The target is a putative translation initiation inhibitor of the yjgF family, from Hahella.

Target sequence: MDKKQPIRRQNYAALGQPVGPYCHATSFNGMLFISGLTAYDGSGVGKPVAQQIDAIFAQIRHIAEAEGVGLDRILKVTVYIKSTEHMATVREGLNKHYQGAFPASTLLEVSRFFSPEVDIEIEAVVAL

Starting binder sequence: RRIHAIFYVEDDDDAWYAAVTIFDDHGNGEPPTVTDIELDEPFPTPDEAVAAAERLAELLERLS

Computed backbone of the complex, before any changes:
Amino acid sequence: MDKKQPIRRQNYAALGQPVGPYCHATSFNGMLFISGLTAYDGSGVGKPVAQQIDAIFAQIRHIAEAEGVGLDRILKVTVYIKSTEHMATVREGLNKHYQGAFPASTLLEVSRFFSPEVDIEIEAVVAL
Amino acid sequence: RRIHAIFYVEDDDDAWYAAVTIFDDHGNGEPPTVTDIELDEPFPTPDEAVAAAERLAELLERLS
């Protein structure tokens, strides 16, 4: 009987403990699946979408580094946006962090997020 | 260099593990050096695992 590959369910101390039924990431067979991230901080103040993208990628970079890799190892992202009104800004913000190492990407508009301060959410898959 | 504290389970296990990753960005164009330290003995709660991982990270920062 073949040995089943384990699933690891990781949390990263600097991101705090998850506040719901999720972990920060799972890994399986050399792939890391990162939970959807936002720039939510509970302040009640929505930041410009470019700043929200930067805050999300700071979290992704932290996770990637904790796993021993960099942002150039991102395989896939799904980008959820509240409005296509700022599409050029969103594309510019993403390109800044990819630096030419483009992931497979889906981008779509959603009707709302769990908080009105959130304008963008990103989930990522990273090669370990 | 940056030191990351990690806590995790494998599969549906109730045993929580603690780990630290040392990410050494040399700042000279060389690839970073990555060192992984995983504690062998698990903890019964995530709070204990994260406390252990943070304590190890703090110790390693003092030694660097």
């Amino acid at each position: 009987m073949d040995k089943k590959q384990p699933i690891r369910r990781q949390n990263y101390a600097a991101l705090g403990q998850p506040v719901g039924p999720y972990c920060h990431a799972t890994s399986f067979n050399g792939m890391l699946f990162i939970s959807g991230l936002t720039a939510y901080d509970g302040s009640g103040v929505g930041k410009p979408v470019a700043q929200q993208i930067d805050a999300i990628f700071a979290q992704i970079r932290h996770i990637a580094e904790a796993e021993g890799v960099g942002l150039d190892r991102i395989l896939k992202v799904t980008v959820y946006i509240k409005s296509t009104e700022h599409m050029a800004t969103v594309r510019e913000g993403l390109n800044k962090h990819y630096q030419g190492a483009f992931p497979a990407s889906t981008l779509l508009e959603v009707s709302r997020f769990f908080s009105p301060e959130v304008d963008i959410e990103i989930e990522a898959v990273v090669a370990l | 260099r940056r030191i990351h504290a990690i806590f995790y389970v494998e599969d549906d296990d109730d045993a929580w593990y603690a780990a630290v990753t040392i990410f050494d960005d040399h700042g000279n164009g060389e690839p970073p050096t990555v060192t992984d330290i995983e504690l062998d003995e698990p903890f019964p709660t995530p709070d204990e695992a994260v406390a252990a991982a943070e304590r190890l990270a703090e110790l390693l920062e003092r030694l660097s």

Every structure and binding effect described here is a computed prediction, not a measurement.

## Mutant 1: Thr21 and Val50

We change the binder's threonine 21 to phenylalanine and valine 50 to methionine. Thr21, on strand 2, touches target Ala66 and hydrogen-bonds to its backbone; Val50, on the helix, touches target Ala13. Predicted binding falls far behind that of the parent sequence, meaning the best design so far, so both edits are dropped. No reliable pose emerges. Either larger side chain might crowd the interface.

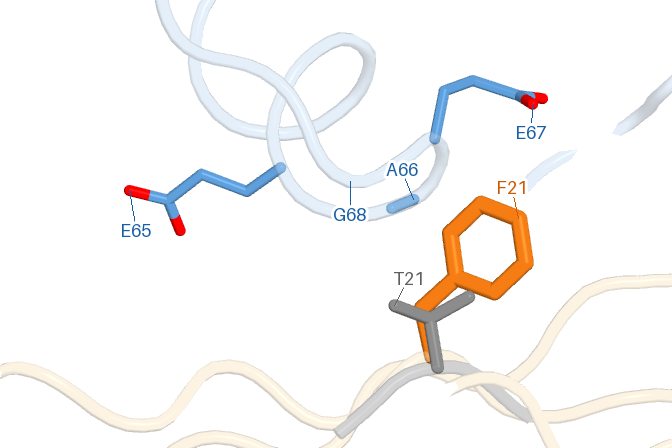
Threonine 21 to phenylalanine, overlaid on the parent pose near target Ala66, with the old side chain gray, the new one orange and target residues blue. Throughout, dashed lines are the polar contacts of just the one model drawn; the text counts only contacts that most of the models share.

## Mutant 2: Asp12

Changing aspartate 12 to tyrosine replaces a binder loop residue salt-bridged to target Arg9. Once this edit is made, the predicted interaction is severely undermined. The binder cannot be placed with confidence, but losing the charge pair is a plausible cause.

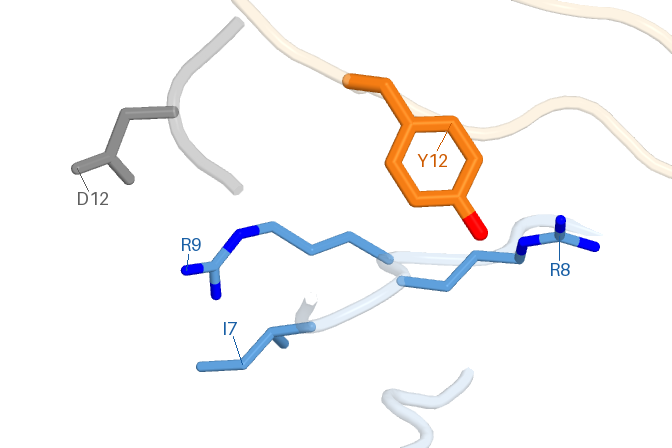
Aspartate 12 to tyrosine, overlaid on the parent pose near target Arg9.

## Mutant 3: His4

On binder strand 1, we change histidine 4 to asparagine. The histidine lies against the target's helical His62, Glu65 and Ala66. With this edit applied, binding is expected to be greatly reduced. The pose is uncertain; asparagine may be too small to cover this patch.

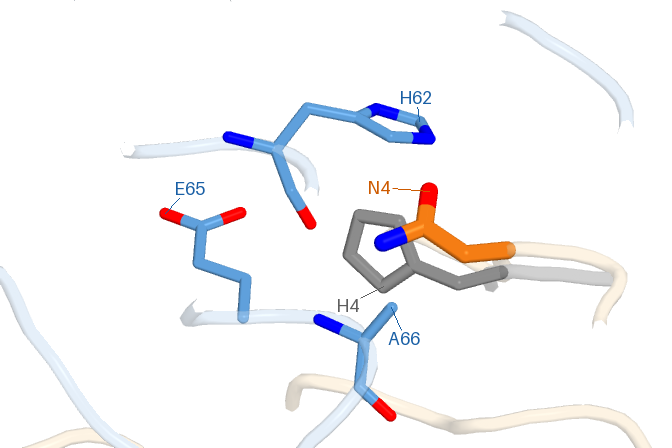
Histidine 4 to asparagine, overlaid on the parent pose near target His62, Glu65 and Ala66.

## Mutant 4: Ile6

The edit is isoleucine 6 to leucine, where strand 1 meets target Gln10, Tyr12 and Ala66. Should it be adopted, the target is predicted to be held far more weakly. There is no dependable pose. Since the volume is unchanged, leucine's different branching may fit poorly.

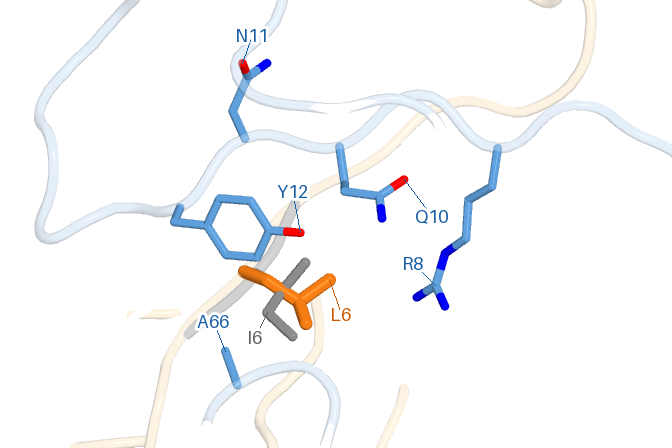
Isoleucine 6 to leucine, beside target Gln10, Tyr12 and Ala66.

## Mutant 5: Phe23

On strand 2, we change phenylalanine 23 to serine. The ring rests on target Glu65 and Gly68. Computed binding trails that of the parent sequence by a wide margin. The new contacts are uncertain, but serine probably leaves bare a surface that the ring covers.

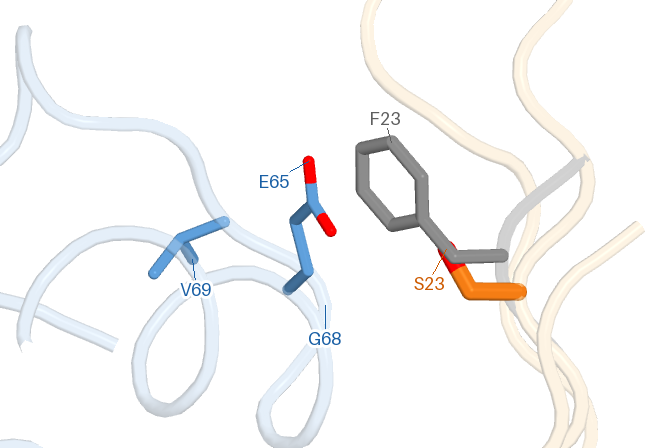
Phenylalanine 23 to serine, beside target Glu65 and Gly68.

## Mutant 6: Glu10 and Asp11

We change glutamate 10 to valine and aspartate 11 to valine. Binder Glu10 ends strand 1 and salt-bridges to target Arg8. Asp11, in the following loop, touches target Pro6 and hydrogen-bonds with target Ile7 and Arg9. Once both edits are made, the modelled interaction is weakened. No pose is trustworthy; the loss of either carboxylate could be responsible.

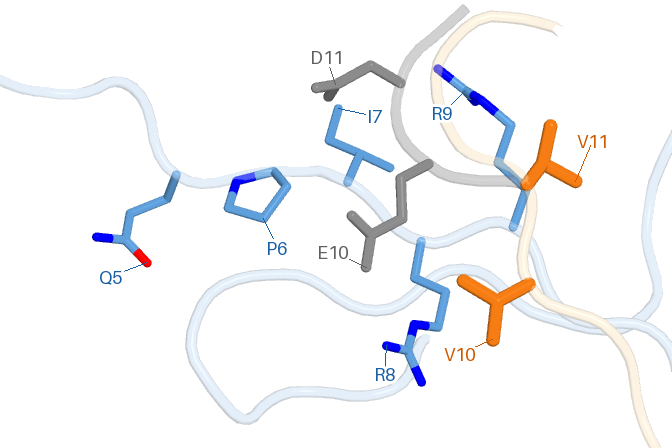
Glutamate 10 to valine and aspartate 11 to valine, overlaid on the parent pose near target Pro6 through Arg9.

## Mutant 7: Asp36 and Asp47

Still working from the starting binder, we change aspartate 36 to arginine and aspartate 47 to glutamate. Asp36, on strand 3, has no lasting target contact, while helical Asp47 hydrogen-bonds to target Gln17. With these edits applied, predicted binding is enhanced, and this mutant becomes the parent sequence.

Binder Arg36 forms a salt bridge with target Glu67, despite lying near the target's positive Arg8. Binder Glu47 only grazes target Gln17, and binder Ile6 loses touch with target Gln10. The new bridge is a plausible source of the gain, but neither edit is tested alone.

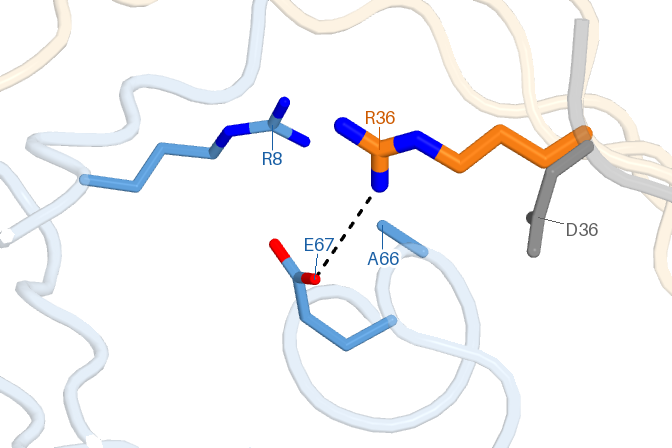
Aspartate 36 to arginine, beside target Arg8 and Glu67.

## Mutant 8: Ile6 and Asp40

We change isoleucine 6 to serine and aspartate 40 to lysine. Ile6 now touches target Tyr12 and Ala66; the binder's loop residue Asp40 has no regular target partner. Should both be adopted, the target is expected to be held about equally tightly, so the parent sequence stays.

Ser6 still touches target Tyr12, and Lys40 finds no partner. Binder Phe23 gains target Val69, while binder Arg36 trades its salt bridge for a hydrogen bond to the target's Ala66 backbone. These adjustments may offset the smaller side chain.

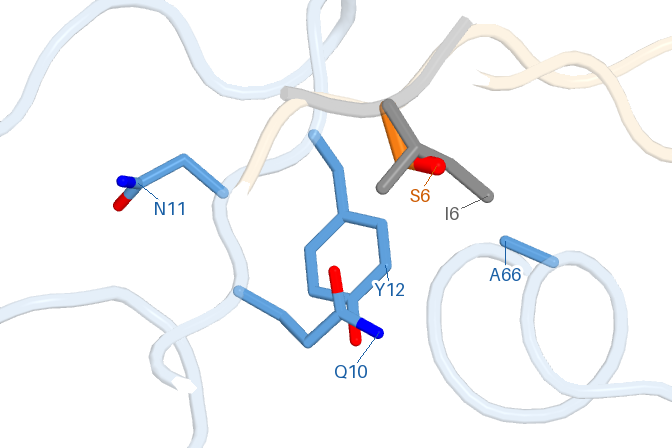
Isoleucine 6 to serine, beside target Tyr12 and Ala66.

## Mutant 9: Asp12

The edit is aspartate 12 to tryptophan. In this parent sequence, Asp12 no longer contacts the target consistently. Predicted binding by the mutant trails that of the parent. Trp12 leans on target Arg9, a gain in contact that does not explain the result. Since tyrosine also fares poorly, this loop may prefer a small, acidic residue.

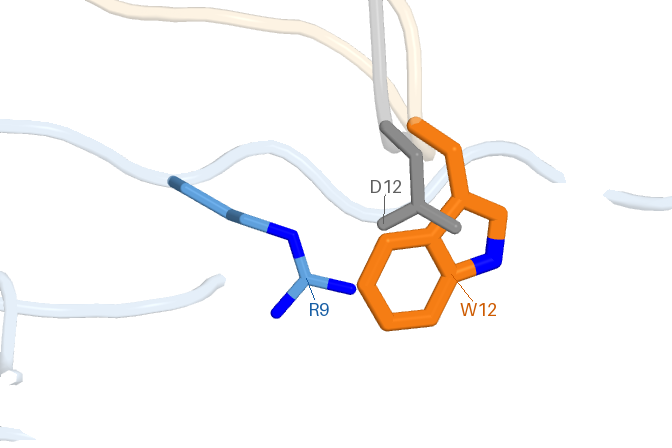
Aspartate 12 to tryptophan, beside target Arg9.

## Mutant 10: His4

We change histidine 4 to tyrosine. His4 touches target His62, Glu65 and Ala66, and here also hydrogen-bonds to Glu65. Once the edit is made, the computed interaction is strengthened, and Tyr4 joins the parent sequence. Its partners are the same, so perhaps the longer side chain covers them better or offers a better-placed hydrogen bond.

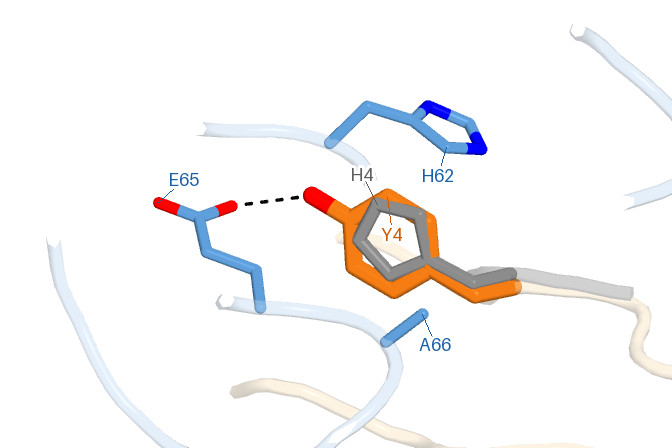
Histidine 4 to tyrosine, beside target His62, Glu65 and Ala66.

## Mutant 11: Asp11

We change aspartate 11 to threonine. Asp11 touches target Pro6, bonds through its backbone to target Ile7 and Arg9, and reaches the Ile7 backbone with its side chain. With this edit applied, predicted binding is sharply reduced. Thr11 keeps only the backbone bond to target Ile7, and binder Val9 loses its packing against target Arg9. Aspartate seems to anchor the loop in a way that branched, neutral residues cannot.

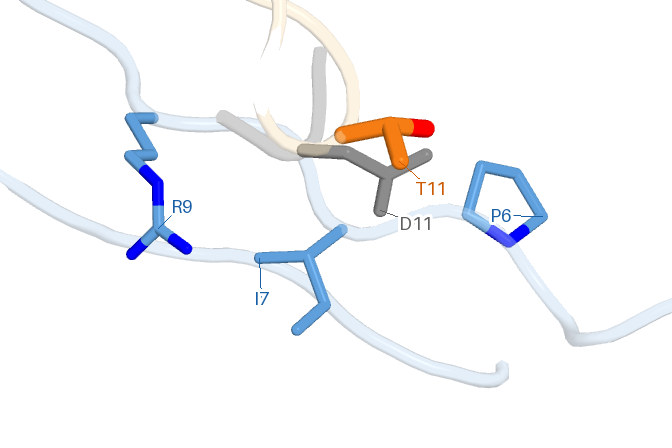
Aspartate 11 to threonine, beside target Pro6, Ile7 and Arg9.

## Mutant 12: Glu10 and Phe23

We change glutamate 10 to aspartate and phenylalanine 23 to arginine. Glu10 lies against target Pro6 and Arg8, pairing with the latter's charge; Phe23 covers target Glu65 and Gly68. Should both be adopted, the target is predicted to be held more weakly.

Asp10 keeps the salt bridge without the packing, and Arg23 touches only target Glu65. Binder Val9 and Asp11 also lose contacts with target Arg9. Reduced packing at either edited site could be the cause.

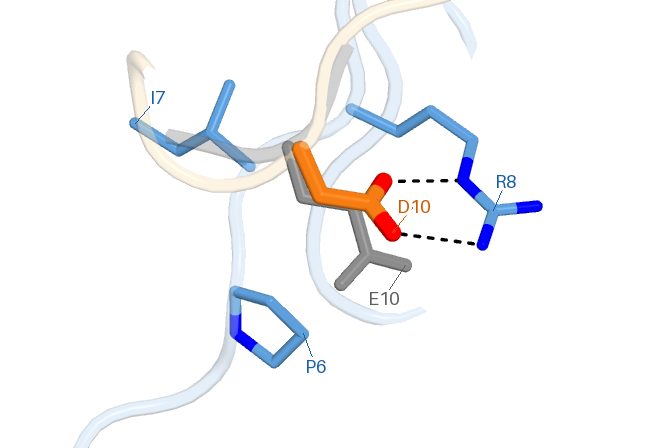
Glutamate 10 to aspartate, beside target Pro6 and Arg8.

## Mutant 13: Tyr4

We change tyrosine 4 to phenylalanine. Tyr4 sits on the target helix and hydrogen-bonds to its Glu65. Modelled binding falls far short of that of the parent sequence, and no convincing pose remains. Only the hydroxyl is removed, which suggests that this position needs a hydrogen-bond donor as well as a ring. Histidine and tyrosine offer both; asparagine and phenylalanine each lack one.

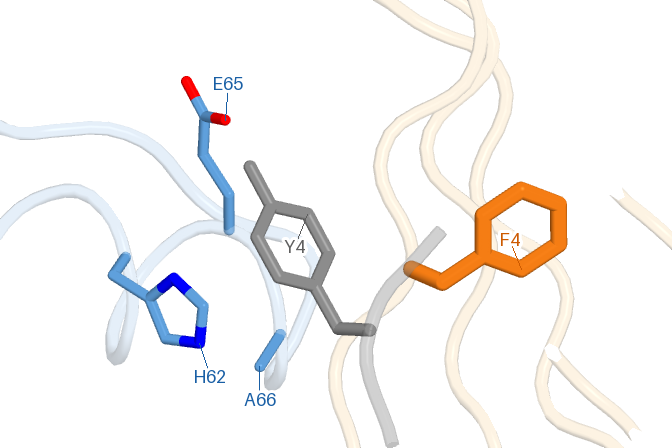
Tyrosine 4 to phenylalanine, overlaid on the parent pose near target His62, Glu65 and Ala66.

## Mutant 14: Glu54

The edit is glutamate 54 to alanine, where the binder helix touches target Ala13. Once it is made, the predicted interaction is greatly weakened. Ala54 makes no lasting target contact, and binder Glu10 loses target Pro6. Glutamate's length probably matters, since even a charged side chain can pack through its methylene groups.

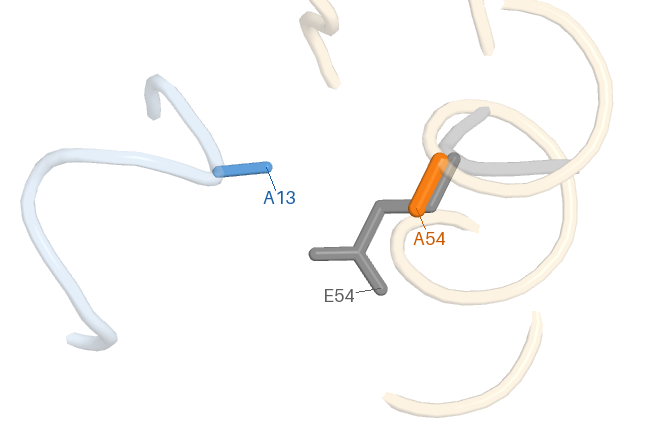
Glutamate 54 to alanine, beside target Ala13.

## Mutant 15: Phe7

On strand 1, we change phenylalanine 7 to tyrosine. Phe7 rests against target Asn11 and pairs with it backbone to backbone. With this edit applied, binding is expected to be enhanced, and Tyr7 enters the parent sequence. The contacts are unchanged and leave the gain unexplained.

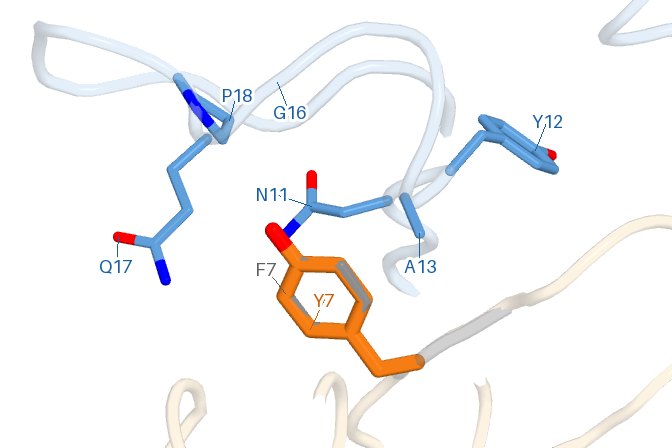
Phenylalanine 7 to tyrosine, beside target Asn11 and Gln17.

## Mutant 16: Phe23

We change phenylalanine 23 to histidine, replacing the ring over target Glu65 and Gly68. Should this be adopted, the target is predicted to be held about as tightly, so the parent sequence stays. His23 touches target Glu65 and hydrogen-bonds to its backbone, while both it and binder Val34 lack the former contact with target Gly68. The new bond may balance the lost packing.

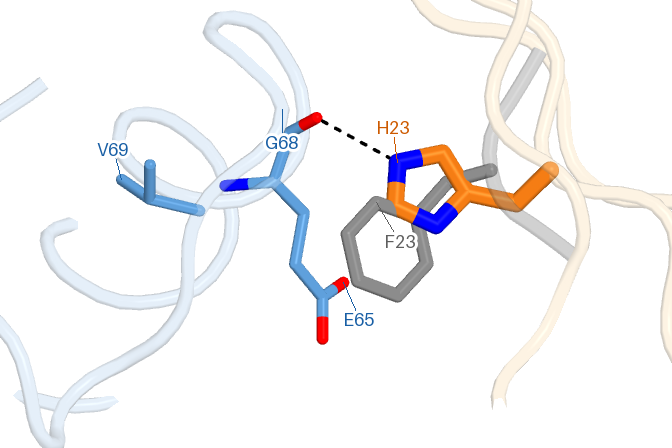
Phenylalanine 23 to histidine, beside target Glu65 and Gly68.

## What the target wants

The best design is mutant 15, which carries Tyr4, Tyr7, Arg36 and Glu47 and is predicted to bind far better than the start.

Final binder sequence: RRIYAIYYVEDDDDAWYAAVTIFDDHGNGEPPTVTRIELDEPFPTPEEAVAAAERLAELLERLS

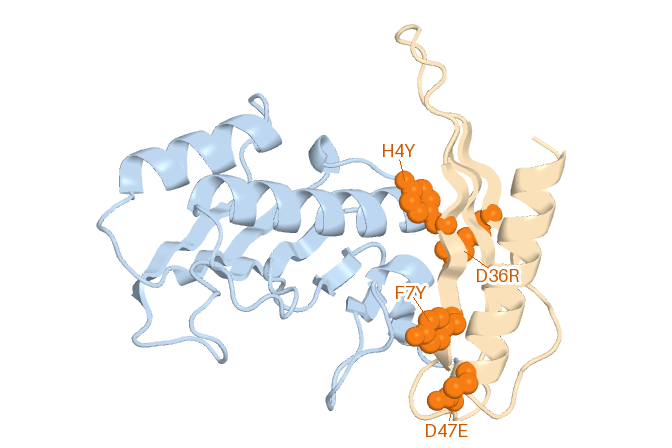
The final complex, with the target pale blue, the binder pale orange and side chains that differ from the start as orange spheres.

The predictions favor a binder whose first strand and following loop pair with the target backbone from Ile7 to Ala13. Along this stretch of the binder, they favor tyrosine at 7, glutamate at 10 facing target Arg8, and aspartates at 11 and 12. Isoleucine suits position 6, where serine is tolerated in a paired edit but leucine fares badly.

Against the target helix, the preference is for a hydrogen-bonding ring at binder position 4, ideally tyrosine, and a ring at 23, either phenylalanine or histidine. Binder Arg36, facing target Glu67, is favored together with binder Glu47, and glutamate at 54 supplies the reach to target Ala13.

The predictions argue against asparagine or phenylalanine at binder position 4, threonine at 11, large aromatics at 12, very small residues at 23 or 54, and enlarging 21 and 50 together.